Q: The target is an HNH endonuclease: MAMARHKSRRDFLTGEDFLKAEREKARKLRQTKWWRRKCASGICYYCGRKFKPSELTMDHLIPLAQGGKSVRENLVPACKECNNKKKYLMPWEWDEYLARLKGGTNES

The starting nanobody is: QVQLVESGGGLVQPGGSLRLSCAASGFKFSYYAVNWYRQVPGQGLEWVTSIKGSKGKIYADSVKGRFTVSRDNPKSTVSLQMNSLKPEDTGVYYCMAIDYKSSDDFHWGQGTQVTVSS

Folding the sequences together gives this model.
């Protein structure tokens, strides 16, 4: 444990310990009244379409694997379609996808 | 050669401002999310802010409202505007770029010192 530079910068950002801790924070936040209220309208953050609250997932605007954190400003309700497309699209393709749907959404 | 270089650090009084820059070369910068971390000697890295694409920005609670991150993909740079600086903002600031498709493809800068002291 006391090795010099034992905790590489990679471990602080994408290491198992950091990802596990951030996932646990997200799990706890999902159990809160704050998250329940955020899903209550049924509105997907990205596309603006309405779903049953139970159909919305907790999505990290900036994924944990890319250095995002489980903080309230990084957590939005998303439908499965948008969550899936965000995972596979580059940011500029993602921006075009959202613009085609309706524009004016609060994507980030 | 892949490079990520921070600049703009320095000594500033409490309440002052600094603008840090993180300049990238040798990789397709637009394919990377960028993170800012800071470190006080003897302590671990503290996450400060993250930016993905042009619109995805998040901040640590301790800097929210005071710091603003932005990126300029044509110039391959990220900037961190730091306002209303406090002594607890003192530390070495690092930028880190990580590929959208592979978390194993990342680059760290060398760091730039920010000192906030009366």
């Amino acid at each position: 444990m006391a090795m010099a530079r034992h905790k590489s910068r990679r471990d602080f950002l994408t290491g198992e310990d950091f990802l596990k801790a951030e996932r646990e924070k997200a799990r706890k936040l999902r159990q809160t009244k704050w998250w329940r209220r955020k899903c209550a309208s049924g509105i997907c953050y990205y596309c603006g379409r309405k779903f049953k609250p139970s159909e919305l997932t907790m999505d990290h605007l900036i994924p944990l694997a890319q250095g995002g954190k489980s903080v309230r400003e990084n957590l939005v309700p998303a439908c499965k379609e948008c969550n899936n497309k965000k995972k596979y699209l580059m940011p500029w393709e993602w921006d075009e996808y959202l613009a085609r749907l309706k524009g004016g959404t609060n994507e980030s | 050669q892949v490079q990520l270089v921070e600049s703009g650090g320095g000594l500033v009084q409490p309440g002052g401002s600094l603008r840090l820059s993180c300049a990238a070369s040798g990789f397709k910068f637009s394919y990377y999310a960028v993170n800012w971390y800071r470190q006080v000697p003897g302590q671990g890295l503290e996450w400060v802010t993250s930016i993905k694409g042009s619109k995805g920005k998040i901040y640590a609670d301790s800097v929210k409202g005071r710091f603003t991150v932005s990126r300029d993909n044509p110039k391959s740079t990220v900037s961190l505007q730091m306002n209303s600086l406090k002594p607890e903002d003192t530390g070495v600031y690092y930028c880190m770029a990580i590929d959208y498709k592979s978390s194993d493809d990342f680059h760290w800068g060398q760091g730039t010192q920010v000192t906030v002291s009366s």

A: None of these binders has been made or tested; their structures and binding effects are all predictions.

Q: Numbering each chain sequentially, can you tell me whether Y32R, in the binder's CDR1, damages the interface?

A: No, it likely benefits binding greatly, and this mutant becomes the running best. The starting nanobody cannot be placed reliably on the target, while this one can. R32 only grazes target Q66, so its contacts don't explain the gain.

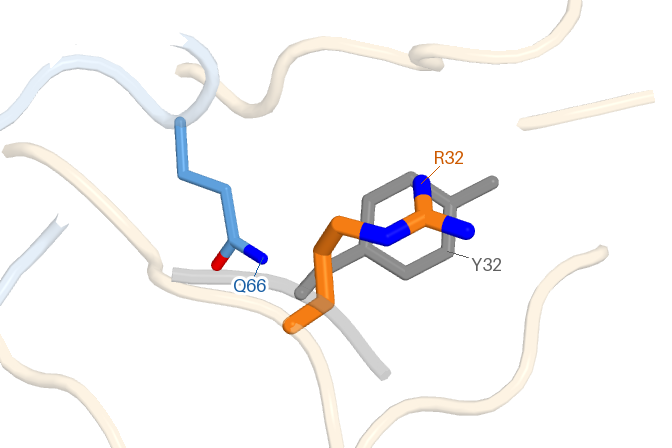
Y32R near target Q66, with the old binder laid onto the new pose, the old side chain gray, the new one orange and target residues blue. Each close-up shows one of several predicted models, with close polar atoms joined by dashes; the text follows the consensus of the predictions, so the two can differ.

Q: Assess whether Y31H, next door, damages binding.

A: It doesn't; predicted binding is about level, so the running best keeps Y31. Both rings rest against target P91 and W92, which suggests either suits that patch.

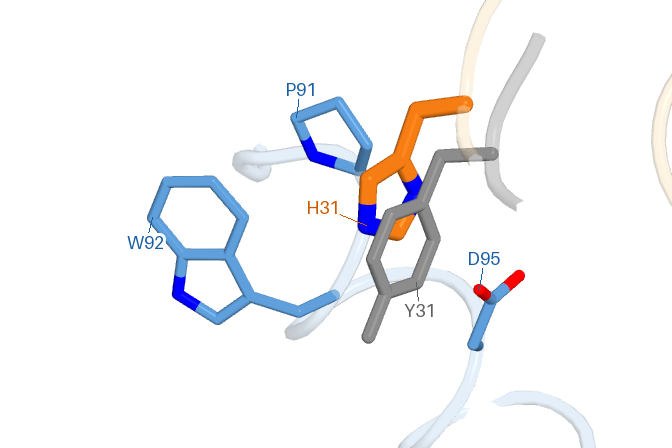
Y31H with target P91, W92 and D95.

Q: Is Y59V in CDR2, with I98E in CDR3, expected to enhance or reduce affinity?

A: It is expected to reduce it sharply, leaving no reliable pose. Binder Y59 brushes target E73, and I98 lies against target Q66. Burying a charge at 98 may be costly, but neither swap is isolated.

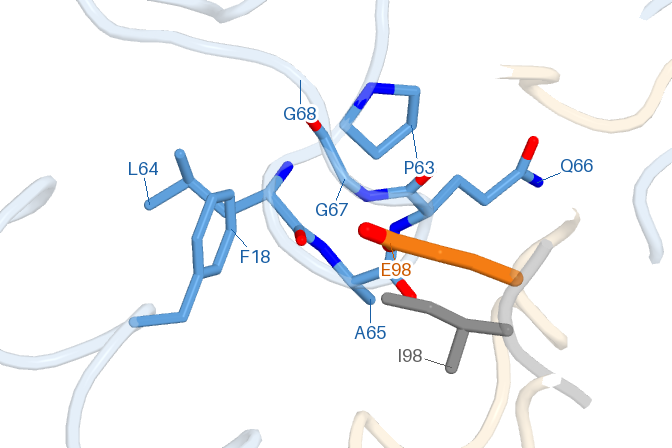
I98E laid onto the earlier pose, with target F18 and P63 through G68.

Q: For K52I in CDR2, which way does binding move?

A: Neither way appreciably, in the prediction, so K52 stays. Lysine lies against target I62, P63 and Q66. Isoleucine keeps only I62, and binder Y100 leaves target A65, apparently at little net cost.

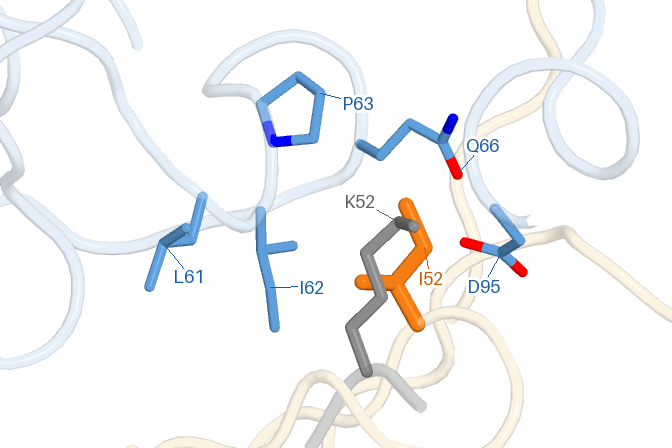
K52I with target I62, P63 and Q66.

Q: How would S50H, in CDR2, change the interaction?

A: It would likely weaken it severely, with no dependable pose remaining. Serine lightly touches target I62 and G67, where a ring may not fit.

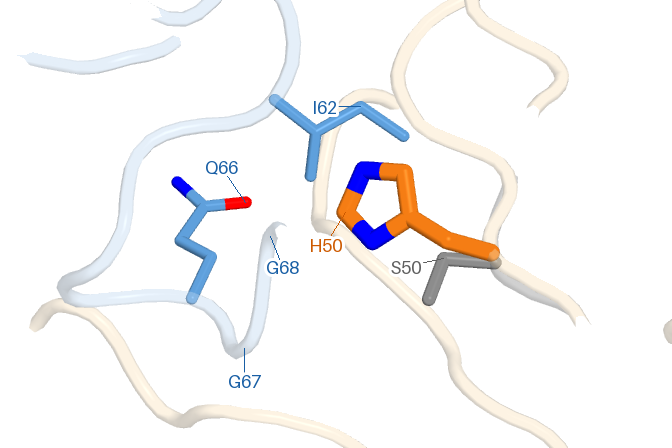
S50H laid onto the earlier pose, with target I62, Q66, G67 and G68.

Q: Does S50A, together with D105S in CDR3, damage the interface?

A: Yes, binding likely suffers badly, and the placement becomes uncertain. Alanine removes the serine hydroxyl near target I62 and G67, while binder D105 has no steady target contact to lose. Position 50 may need more than smallness, though either swap could be responsible.

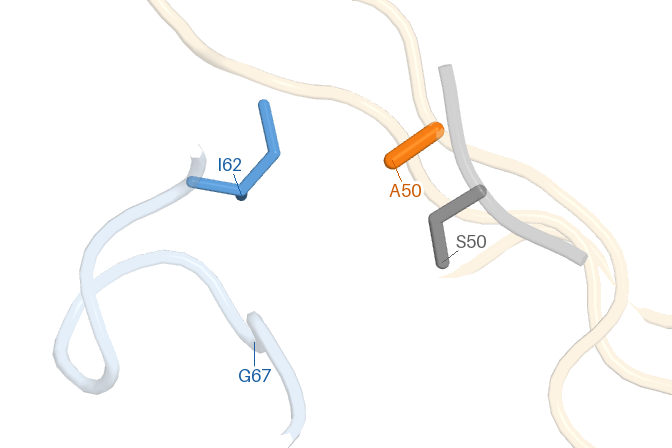
S50A with target I62 and G67.

Q: Assess whether G56Y, in CDR2, damages binding.

A: It doesn't; predicted binding improves, and G56Y joins Y32R in the running best. Glycine scarcely reaches target I62, whereas tyrosine lies against both L61 and I62. Covering those hydrophobic side chains plausibly outweighs binder Y100 losing its contact with target A65.

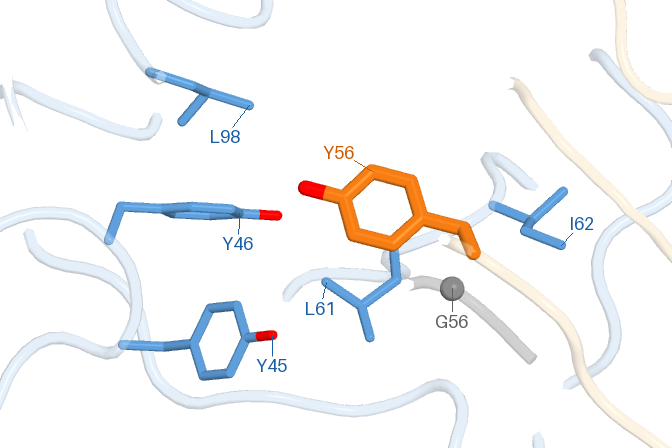
G56Y with target Y45, Y46, L61 and I62.

Q: Should the CDR2 pair S50Y and I58L enhance or reduce affinity?

A: A large reduction is expected, with no trustworthy pose. Binder I58 nestles against target I62, E73 and N74, and leucine branches differently. Tyrosine may also crowd serine's spot by target G67. Every mutant so far lacking S50 fares badly, but this pair's effects can't be separated.

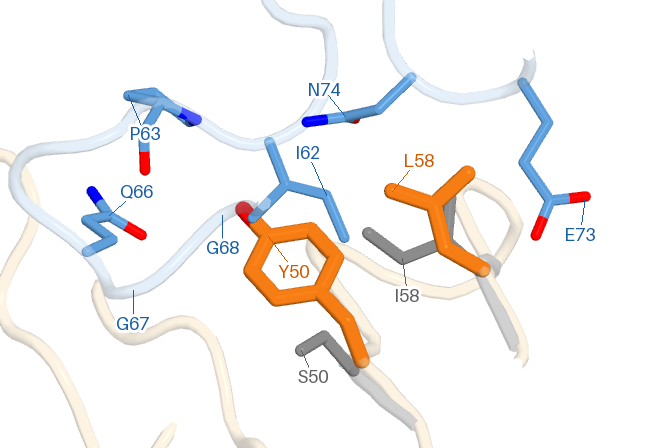
S50Y and I58L laid onto the earlier pose, with target I62, G67, E73 and N74.

Q: For N35D in CDR1, indicate the direction of any change in binding.

A: Steeply downward, in the prediction, and the pose becomes unreliable. Asparagine hydrogen-bonds to the backbone of target Q66 and rests on G67. Aspartate has a similar shape, but it is charged and lacks the amide donor that this bond probably needs.

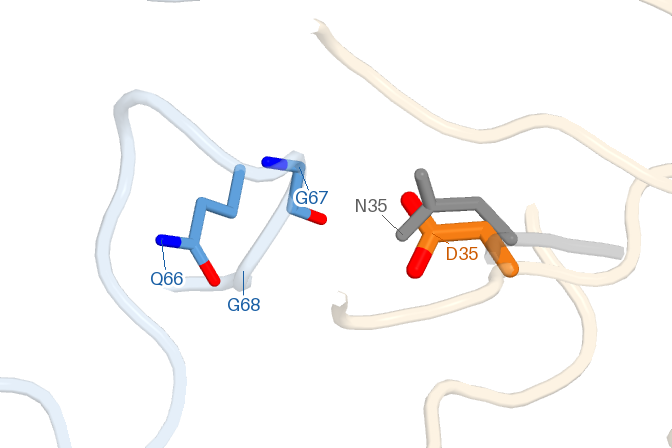
N35D with target Q66, G67 and G68.

Q: How would Y56R, back in CDR2, change the interaction?

A: It would likely weaken it greatly. Tyrosine covers target L61 and I62, whereas arginine finds no lasting contact and the pose shifts. A charged side chain seems poorly suited to this hydrophobic patch.

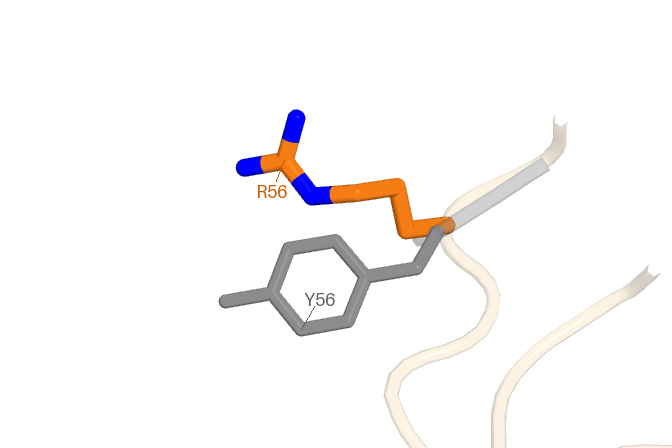
Y56R, with the old binder laid onto the new pose.

Q: Can you tell me whether I98L with Y100L, both in CDR3, damages the interface?

A: No, binding likely holds. Binder position 98 extends its reach from target Q66 to F18, A65 and G67 as well. Position 100 trades a glancing touch on target P91 for packing against L19 and A65, plus a backbone-to-backbone hydrogen bond with A65. The added contacts bring no clear gain, and neither swap is kept.

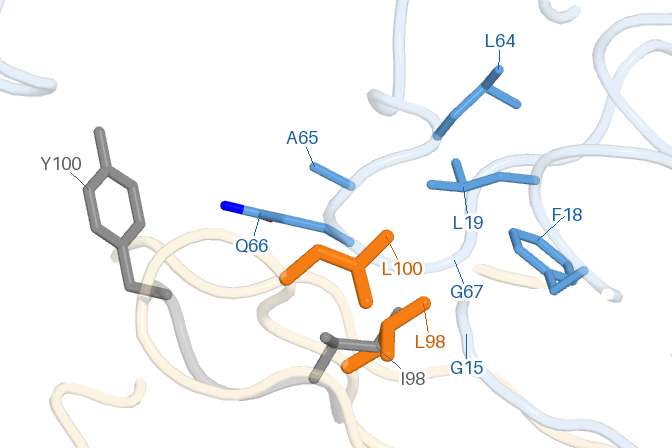
I98L and Y100L with target F18, L19, A65, Q66 and G67.

Q: Assess whether Y31R, in CDR1, damages binding.

A: It doesn't; modelled binding is stable. Tyrosine's packing against target P91 and W92 gives way to a salt bridge with target D95. The trade looks roughly even, and Y31 stays.

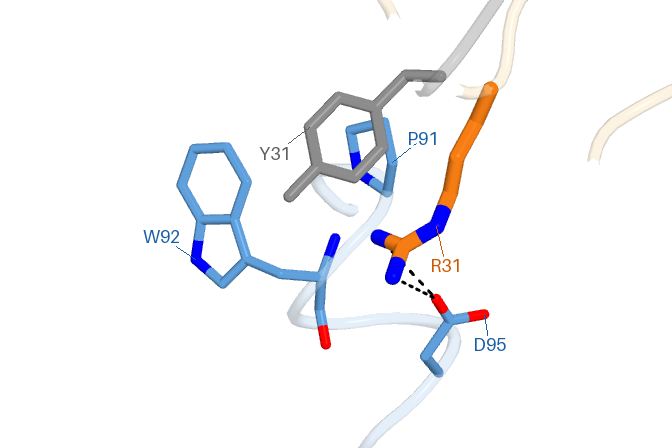
Y31R with target P91, W92 and D95.

Q: Is A33V, in CDR1, expected to enhance or reduce affinity?

A: It is expected to reduce it. Alanine sits against target Q66 and hydrogen-bonds to it through the binder's backbone. Valine touches both I62 and Q66 on the target but loses that bond, perhaps because its branched side chain holds the backbone away.

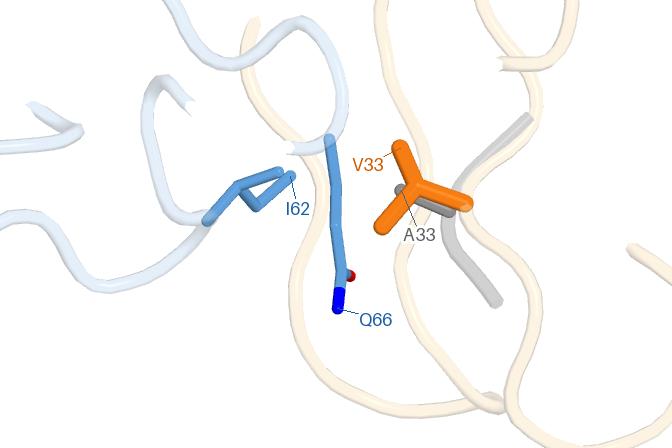
A33V with target I62 and Q66.

Q: For N35T, in the same loop, which way does binding go?

A: Downward: predicted binding deteriorates. Threonine loses the hydrogen bond to the backbone of target Q66 and only skims G67. It is polar, but probably too short to stand in for asparagine.

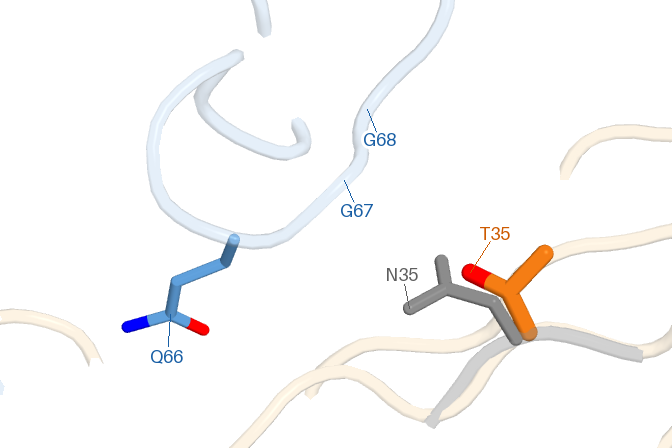
N35T with target Q66, G67 and G68.

Q: How would Y59R in CDR2, with Y100A in CDR3, change the interaction?

A: It would likely strengthen it, and both swaps enter the running best. R59 keeps the backbone hydrogen bond that Y59 makes to target E73 by this stage, and adds a salt bridge to it. A100 gives up tyrosine's faint touch on target P91 and has no steady partner. The charge pairing is a plausible cause, though neither swap appears alone.

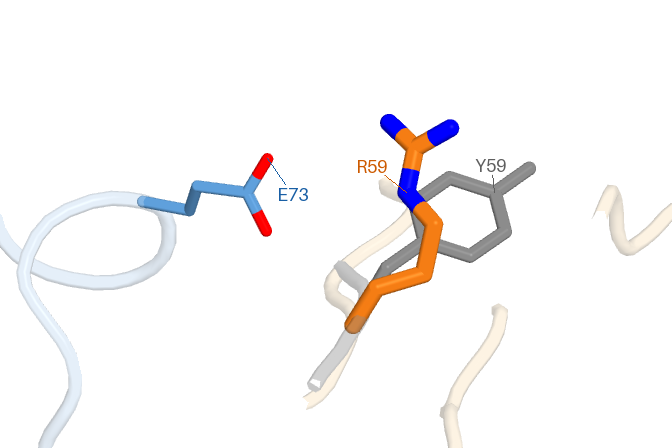
Y59R with target E73.

Q: Does A33Y with N35Y, both in CDR1, damage the interface?

A: Yes, binding likely suffers heavily, and no convincing pose emerges. Binder A33 and N35 both hydrogen-bond to target Q66, and N35 lies against G67. Two large rings probably block such a close approach.

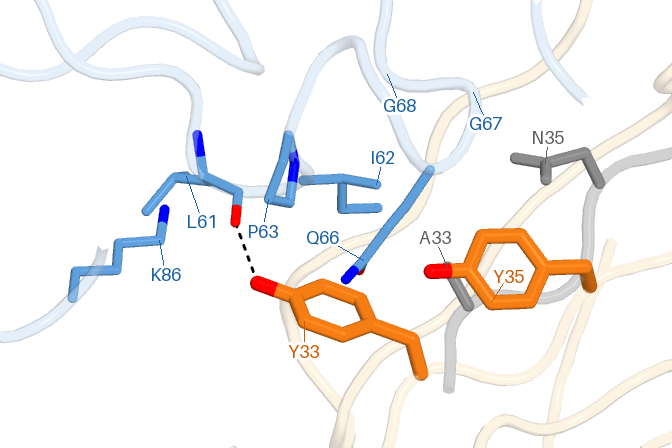
A33Y and N35Y laid onto the earlier pose, with target I62, P63, Q66 and G67.

Q: Which design is best overall?

A: The mutant carrying Y32R, G56Y, Y59R and Y100A. It is predicted to bind far better than the start, with a confidently modelled interface.

Its sequence is: QVQLVESGGGLVQPGGSLRLSCAASGFKFSYRAVNWYRQVPGQGLEWVTSIKGSKYKIRADSVKGRFTVSRDNPKSTVSLQMNSLKPEDTGVYYCMAIDAKSSDDFHWGQGTQVTVSS

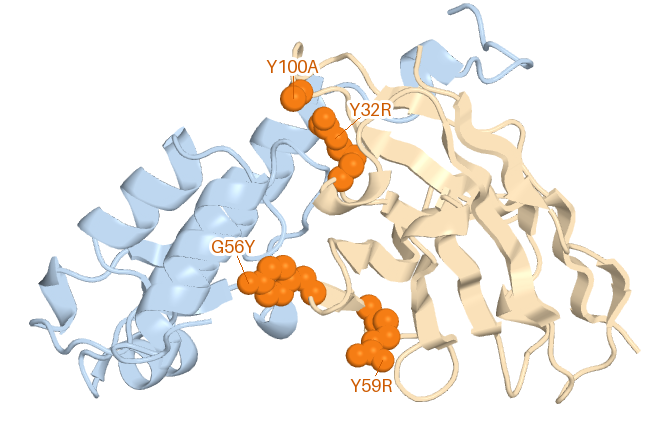
The final complex, with the target pale blue, the binder pale orange and side chains that differ from the start as orange spheres.

Q: What does this target want from a binder?

A: The predictions favor a close fit around the target loop from L61 to G67. On the binder, that means small A33 and the amide of N35 for hydrogen bonding with target Q66, serine at 50, and tyrosine at 56 over target L61 and I62. Arginine is favored over tyrosine at 32, although it has no steady contact in the final complex. Binder I58 and R59 meet target E73, with R59 supplying the opposite charge, though it is only seen alongside A100.

Binder W47 lies against target K69 and V71, F106 and W108 cover the area around target L13, and D104 hydrogen-bonds to the backbone of target G15 and E16. No swap probes those positions. Binder positions 31 and 52 tolerate the alternatives tried, as do 98 and 100 when both become leucine.

The predictions disfavor extra bulk at binder positions 33 and 50, aspartate or threonine at 35, and arginine at 56. A negative charge at 98 is also suspect, though that rests on a paired swap.